The target was a PqqD family protein from Butyricimonas, possibly a single domain of the full protein.

Target sequence: MEKTIKINFKKLKLTSLSGEVKEMDTREAVGELIYSGANGIGYKLLAEKIYKSDGEVELDENEGKLLVHLLDSDFFTNKLTDAIRDCMK

Starting minibinder sequence: SEEEEEEESEEEKEIKKRLIRIVAEFVDDLMMDYPDSKEAKELMREAARLFRELRQGKFTPEMIKDVEELKEKVKEFKEREKEIEEEEEAKQ

Predicted complex (target, then binder):
Amino acid sequence: MEKTIKINFKKLKLTSLSGEVKEMDTREAVGELIYSGANGIGYKLLAEKIYKSDGEVELDENEGKLLVHLLDSDFFTNKLTDAIRDCMK
Amino acid sequence: SEEEEEEESEEEKEIKKRLIRIVAEFVDDLMMDYPDSKEAKELMREAARLFRELRQGKFTPEMIKDVEELKEKVKEFKEREKEIEEEEEAKQ
Repeated sequence: MEKTIKINFKKLKLTSLSGEVKEMDTREAVGELIYSGANGIGYKLLAEKIYKSDGEVELDENEGKLLVHLLDSDFFTNKLTDAIRDCMK
Repeated sequence: SEEEEEEESEEEKEIKKRLIRIVAEFVDDLMMDYPDSKEAKELMREAARLFRELRQGKFTPEMIKDVEELKEKVKEFKEREKEIEEEEEAKQ
């Protein structure tokens, strides 16, 4: 079993093209996008977990793989993709 | 006339990709600029619904109209919020 991933979607750091960084509560936006745009019970549960979290979400191996698939398939905008990936380093 | 529309053309796929990107940017903008607005959250949900239709459905011309309508709703919402801010600043 690989290590789990912890991401605080309430305080994601989004960087604009100009280099400005804003710390944003992304739970609702990320949850809504996944819930609406990704098929399958795994994504539905992941979306709910993020949406209903108190901010920090602990992702097990399967949940991490689901999220990485979205990141690698141009599902999110560049800002969200970069912000989420930075939390997974 | 044309063959039946069983598959999307490359042109139609490209239009869908552009519409998907536009809709995703609406979600970002509303989240970043109006995080506590109930109206912004409703617009984000509308955007998310379109996002699903665009990613999962076959292209139809109605998709263009739906995205343009949402774009106008977002634009009008932002203009109302700007006017409110300017009025509050004028009052000091």

The structures and all effects on binding described here were computed, not measured, and are at best reasonable guesses from a structure prediction model.

## Step 1: R49P

The change R49P, in the binder's second helix, gave a poorer predicted binder. Neither the starting design nor the variant could be placed reliably on the target, so no contact explained the result. Proline lacks the amide hydrogen that a helix needs for its backbone hydrogen bonds, and it may have disturbed the fold. The starting design remained the parent, the best design so far and the basis for the next change.

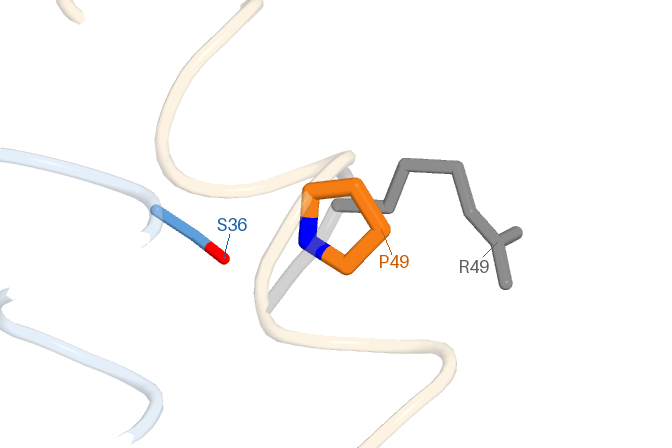
R49P near target S36, with the old side chain in gray, the new one in orange and target residues in blue. Here and below, any dashes link polar atoms that lie close in one sampled model; the text goes by what most predictions agree on, which may be fewer bonds.

## Step 2: F51V

With F51V, also in the second helix, predicted affinity decreased. The binding mode was again uncertain before and after. Valine offers much less nonpolar surface than phenylalanine and is less comfortable in a helix, either of which could have mattered. The change was discarded.

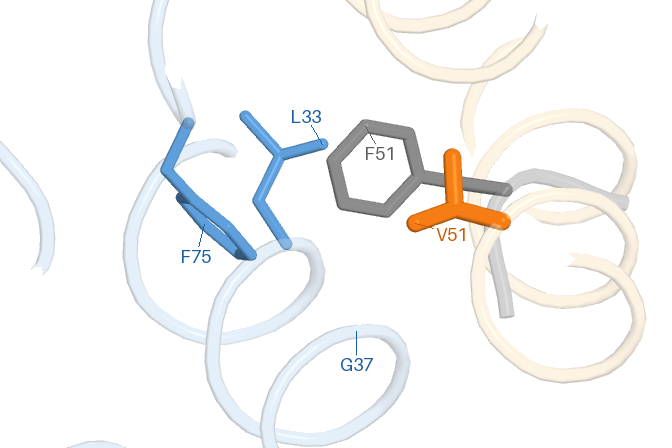
F51V with target L33, G37 and F75.

## Step 3: E25P

E25P, in the first helix, was expected to make a weaker binder and was not kept. There was still no dependable placement from which to read contacts. Glutamate suits a helix well, whereas proline in the middle of one tends to kink it, so a structural cost was plausible.

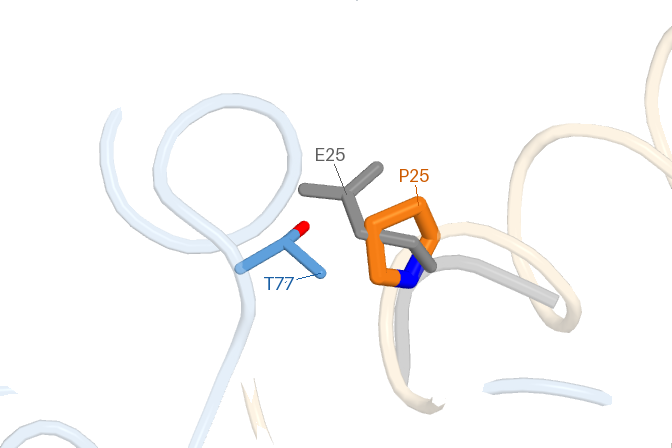
E25P near target T77.

## Step 4: E25D and M44E

This step combined E25D in the first helix with M44E in the second, and the modelled interface deteriorated. One change shortened an acidic side chain, and the other put a charge in place of a flexible, nonpolar one. With the position of the binder unresolved and the two made together, neither could be singled out as the cause. Both were dropped.

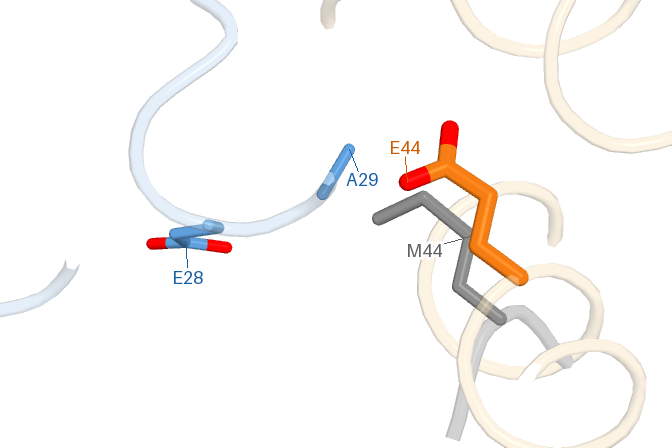
M44E with target E28 and A29.

## Step 5: K91L

K91L, near the end of the binder's third helix, left predicted affinity about the same. Exchanging a positive charge for a nonpolar side chain this close to the C-terminus did nothing to settle the binder on the target. The starting design stayed as the parent.

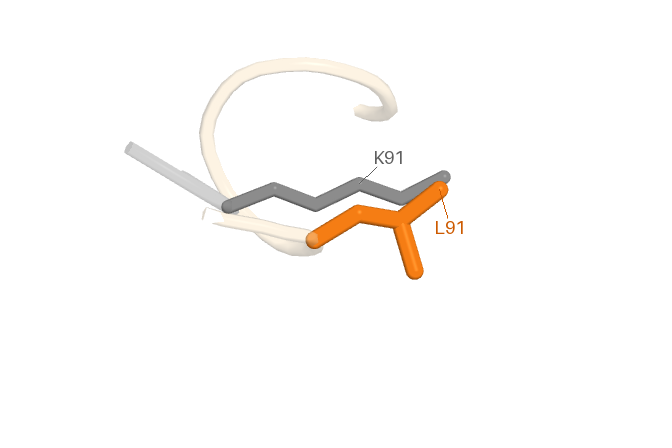
K91L, with the old binder laid onto the new pose and no target residue close enough to be drawn.

## Step 6: M32E and Q56H

The pair M32E, in the first helix, and Q56H, in the second, produced a better predicted binder. For the first time the binder took up a well-defined position. Its new E32 formed a salt bridge with target K79 and, through its backbone, a hydrogen bond to target K22. Binder H56 lay against target G37 and N39, and hydrogen-bonded to N39 and to the backbone of target S36.

Both changes made chemical sense. Glutamate could answer a lysine's charge as methionine could not, and histidine brought a flat ring with hydrogen-bonding nitrogens to the end of a target helix and the loop after it. The credit could not be divided between them, and both were carried into the new parent.

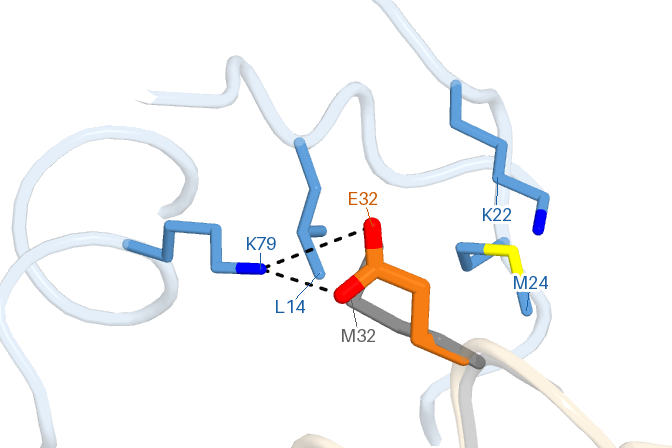
M32E with target L14, K22, M24 and K79.

## Step 7: E32A and D33L

Predicted affinity decreased when the first helix received E32A and D33L together. The binder no longer had a reliable placement. In the parent, binder E32 had paired with target K79, while binder D33 had only grazed target K22. Removing two negative charges beside these lysines was a likely cause, although the share of each change was unknown. The parent was retained.

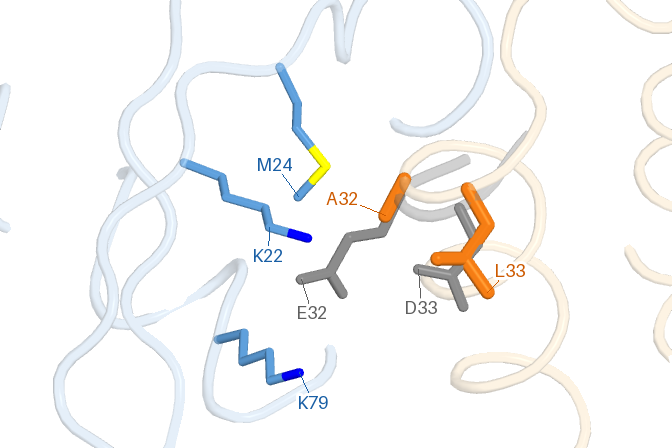
E32A and D33L with target K22, M24 and K79.

## Step 8: E32R

E32R alone made a poorer predicted binder. The defined binding mode disappeared again, and with it the salt bridge to target K79 and the backbone hydrogen bond to target K22. Arginine would have brought a positive charge toward two lysines, so the result supported the inference that this site preferred an acid. Glutamate stayed.

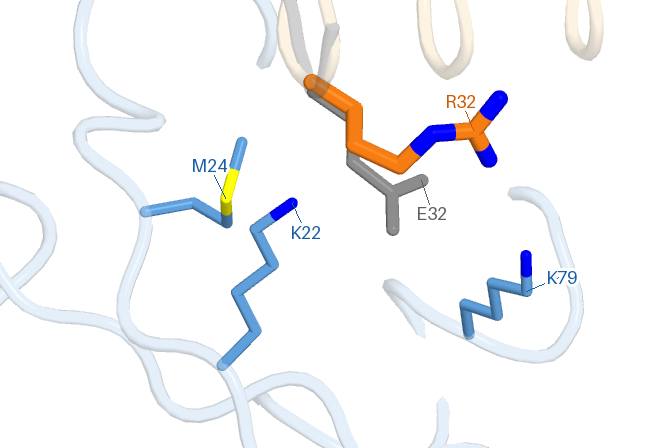
E32R with target K22, M24 and K79.

## Step 9: D28S

The variant with D28S, one turn earlier in the first helix, was expected to be a weaker binder. Binder D28 had hydrogen-bonded to target T77 and rested against both T77 and L80. With serine, the complex became uncertain as a whole. A serine hydroxyl can also form hydrogen bonds, but it has less reach than a carboxylate and no charge, and apparently could not take over the role. The change was rejected.

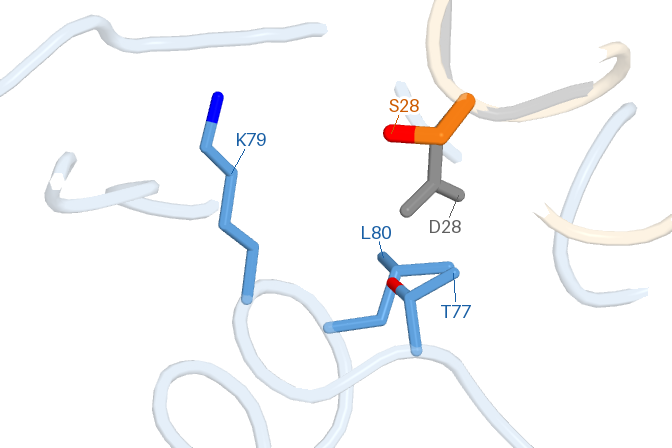
D28S with target T77, K79 and L80.

## Step 10: E25K

A charge reversal in the first helix, E25K, made no appreciable difference to predicted affinity. Glutamate and lysine each merely brushed target T77, and elsewhere binder H56 lost its close packing with target N39. Position 25 seemed to lie at the rim of the interface, where either long, helix-friendly side chain would serve. The parent kept E25.

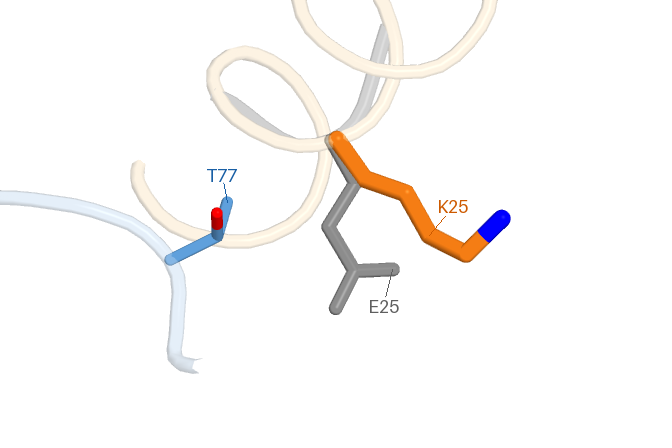
E25K near target T77.

## Step 11: A24L

With A24L in the first helix, the modelled interface improved greatly. Alanine had made only a glancing contact with target T77, whereas leucine reached the nonpolar side chains of target L33 and F76. It probably filled a hydrophobic space that the methyl group of alanine had left open.

Other contacts shifted too. Binder M31 came against target M24, binder A48 and H56 lost their hydrogen bonds with target S36, and H56 packed less closely with target N39. The size of the gain despite these losses suggested that burying the nonpolar patch was worth more than those polar contacts. This design became the parent.

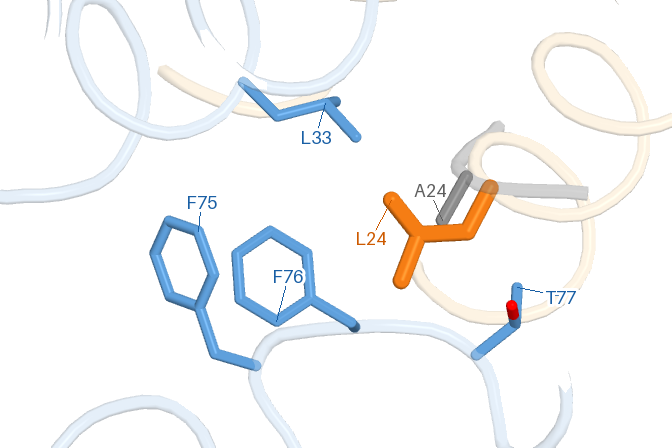
A24L with target L33, F75, F76 and T77.

## Step 12: E32L

The change E32L, in the first helix, decreased predicted affinity. Leucine fitted against target L14, K22, M24 and K79 and preserved the backbone hydrogen bond to K22, but it could not form the salt bridge with K79. Binder P35 also replaced binder M31 against target M24.

Broader nonpolar contact thus appeared not to make up for the missing charge pair. Methionine, alanine, arginine and leucine had now all occupied position 32 in designs that fared worse than their glutamate counterparts, with arginine and leucine tested as single changes. E32 was kept.

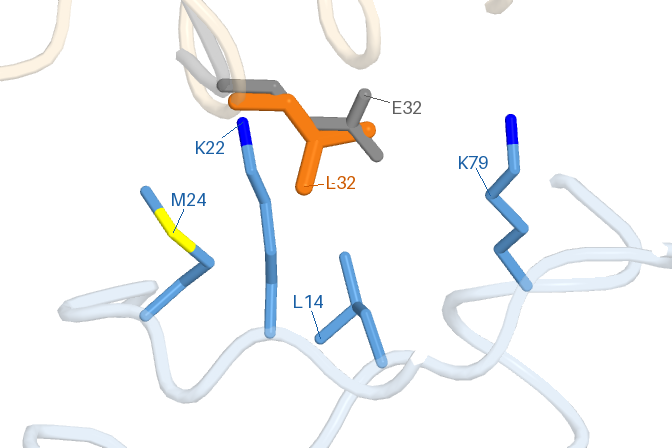
E32L with target L14, K22, M24 and K79.

## Step 13: R52G

R52G, in the second helix, yielded a design expected to be a stronger binder. Arginine had leaned on target S36, while glycine came only lightly into contact with S36 and G37. One turn along, however, binder H56 regained its hydrogen bond to the backbone of target S36 and settled against G37.

Glycine usually costs a helix some stability, so the benefit presumably came from removing bulk. The target presented very small residues here, and losing the long arginine may have let the binder's helix sit more snugly against them. G52 was carried forward in the new parent.

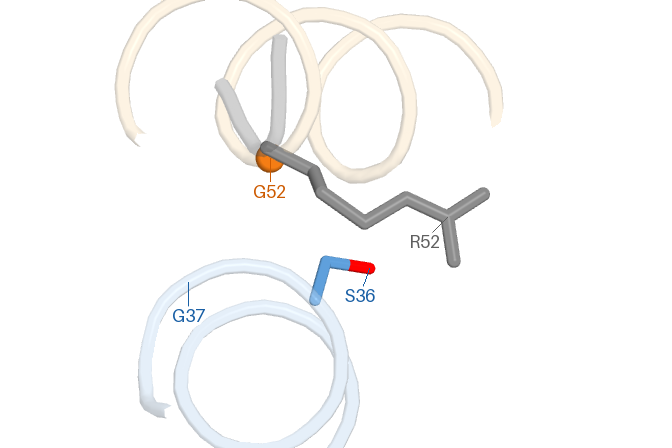
R52G with target S36 and G37.

## Step 14: F51V

F51V, now made in the second helix of a well-placed parent, gave a poorer predicted binder. The phenylalanine ring had spanned target L33, G37 and F75, whereas valine held no consistent contact with the target. Binder A48 gained a contact with target L33, and binder R55 moved its hydrogen bond from the backbone of target G37 to that of F75.

These adjustments evidently did not replace the ring. Valine was probably too short to cover the patch, in keeping with the outcome of step 2. The parent kept F51.

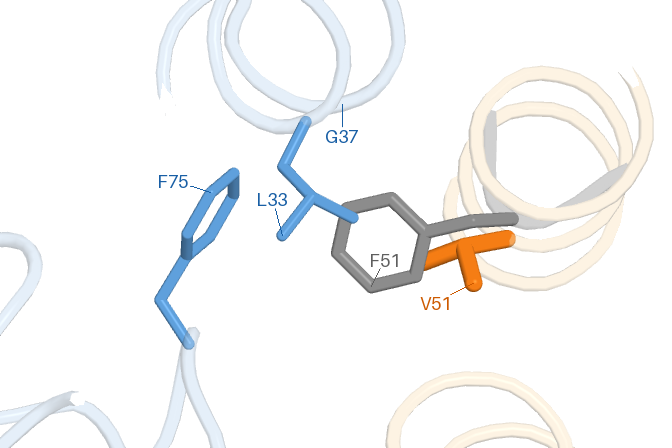
F51V with target L33, G37 and F75.

## Step 15: L24F

On the change L24F in the first helix, the modelled interface deteriorated sharply. Phenylalanine retained the contacts of leucine with target L33 and F76 and added target F75 and T77. At the same time, binder D28 lost both its hydrogen bond and its packing with T77.

The larger, rigid ring seemed to crowd the site and displace its neighbor on the next turn. Taken with step 11, this suggested a space of limited size, underfilled by alanine and overfilled by phenylalanine. Leucine was retained.

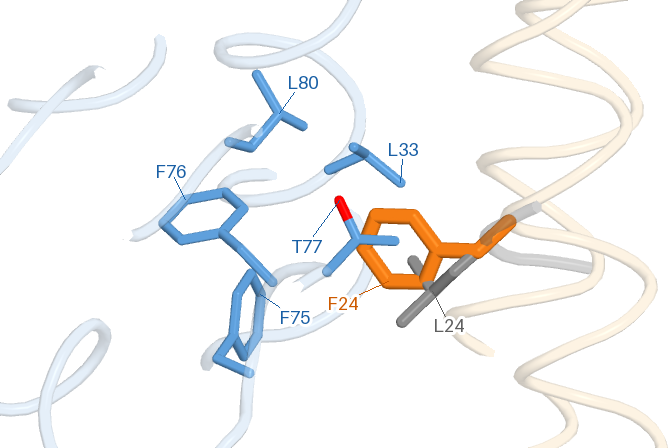
L24F with target L33, F75, F76, T77 and L80.

## Step 16: R45K

Predicted affinity was essentially unchanged by R45K in the second helix. Lysine lay against target E32 as arginine had, and binder H56 gained some packing with target N39. Either long, positively charged side chain appeared acceptable beside this acidic residue, with no evident need for the guanidinium group of arginine. The change was not adopted.

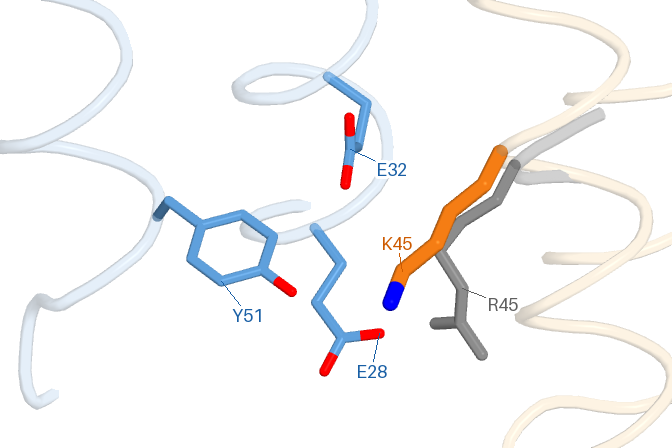
R45K with target E28, E32 and Y51.

## Step 17: D28T

D28T, in the first helix, led to a poorer predicted binder. Aspartate had been in close contact with target T77 and hydrogen-bonded to it. Threonine lost that bond and only skimmed target L14, M24 and T77. Since serine had also fared worse here, a short side chain with a hydroxyl seemed an inadequate substitute for the carboxylate. D28 stayed in the parent.

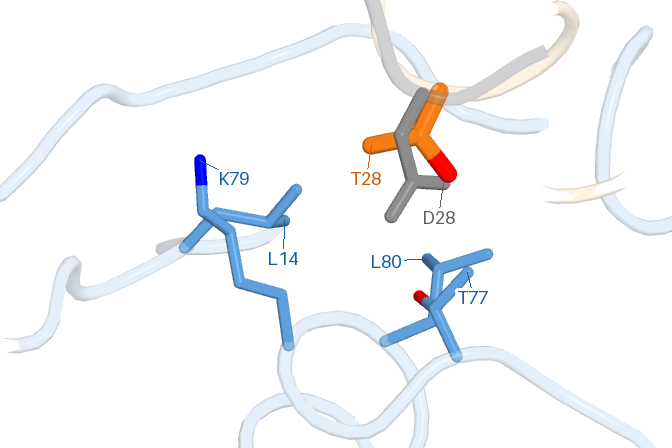
D28T with target L14, T77, K79 and L80.

## Step 18: K41R

The design with K41R, early in the second helix, was expected to bind about as well as the parent. Lysine had scarcely reached target E28, and arginine made fuller contact with it, though without a salt bridge. A little extra contact between flexible, charged side chains at the edge of the site apparently counted for little. The parent was left as it was.

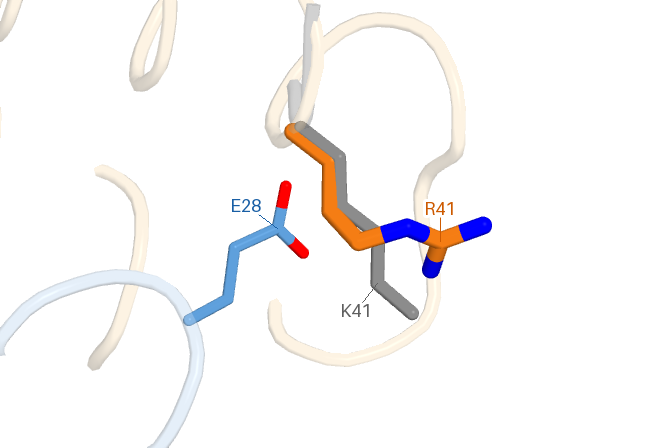
K41R with target E28.

## Step 19: F51V and H56S

Two changes in the second helix, F51V and H56S, together decreased predicted affinity. Valine touched target L33 but missed G37 and F75, which phenylalanine had covered. Serine made no lasting contact, giving up the hydrogen bonds of histidine to target S36 and N39 and its packing on G37.

The effects spread across the interface. Binder L24 lost contact with target F76, and binder R55 with target G37. New contacts did not compensate: a salt bridge from binder D33 to target K22, binder A48 against target L33, and binder R49 against target E32. Because F51V had been unfavorable by itself, the separate cost of H56S remained unknown. Neither change was kept.

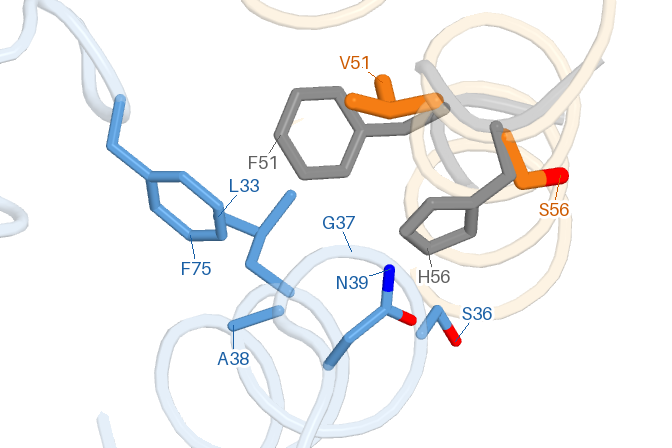
F51V and H56S with target L33, S36, G37, A38, N39 and F75.

## The resulting design

The best design overall was the one reached in step 13, carrying A24L, M32E, R52G and Q56H. It was a far better predicted binder than the starting design, and its interface was modelled with confidence.

Final sequence: SEEEEEEESEEEKEIKKRLIRIVLEFVDDLMEDYPDSKEAKELMREAARLFGELRHGKFTPEMIKDVEELKEKVKEFKEREKEIEEEEEAKQ

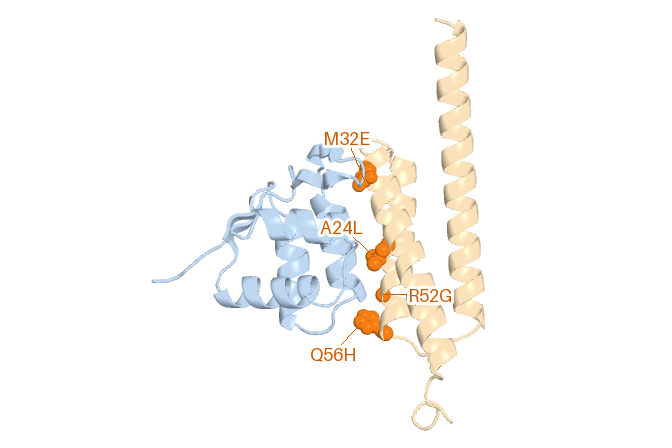
The whole final complex, with the target in pale blue, the binder in pale orange and the side chains that differ from the start as orange spheres.

## What the predictions favored for this target

The predictions favored a nonpolar center, supplied by the binder's first two helices, over target L33, F75 and F76. Binder position 24 did best with the medium-sized leucine and position 51 with the large ring of phenylalanine. Binder V27 and M44 added contacts with target L33 and A29, respectively.

Beside this center, the preference was for two acids: binder D28 to hydrogen-bond with target T77, and binder E32 to pair with target K79. Near target S36, G37 and N39, the favored arrangement was glycine at binder position 52 and histidine at 56, although histidine was never tested as a single change. Binder R21 and R55 hydrogen-bonded to the target backbone at D74 and G37, but were not varied. Binder positions 25, 41 and 45 tolerated the long, charged alternatives tried, without gain.

The predictions argued against proline within the helices, a smaller side chain at 51, an aromatic ring at 24, the bulk of arginine at 52, and giving up the acid at 28 or 32. Touching more target residues did not in itself raise predicted affinity, and it was unfavorable when a salt bridge or a well-placed hydrogen bond was lost in exchange.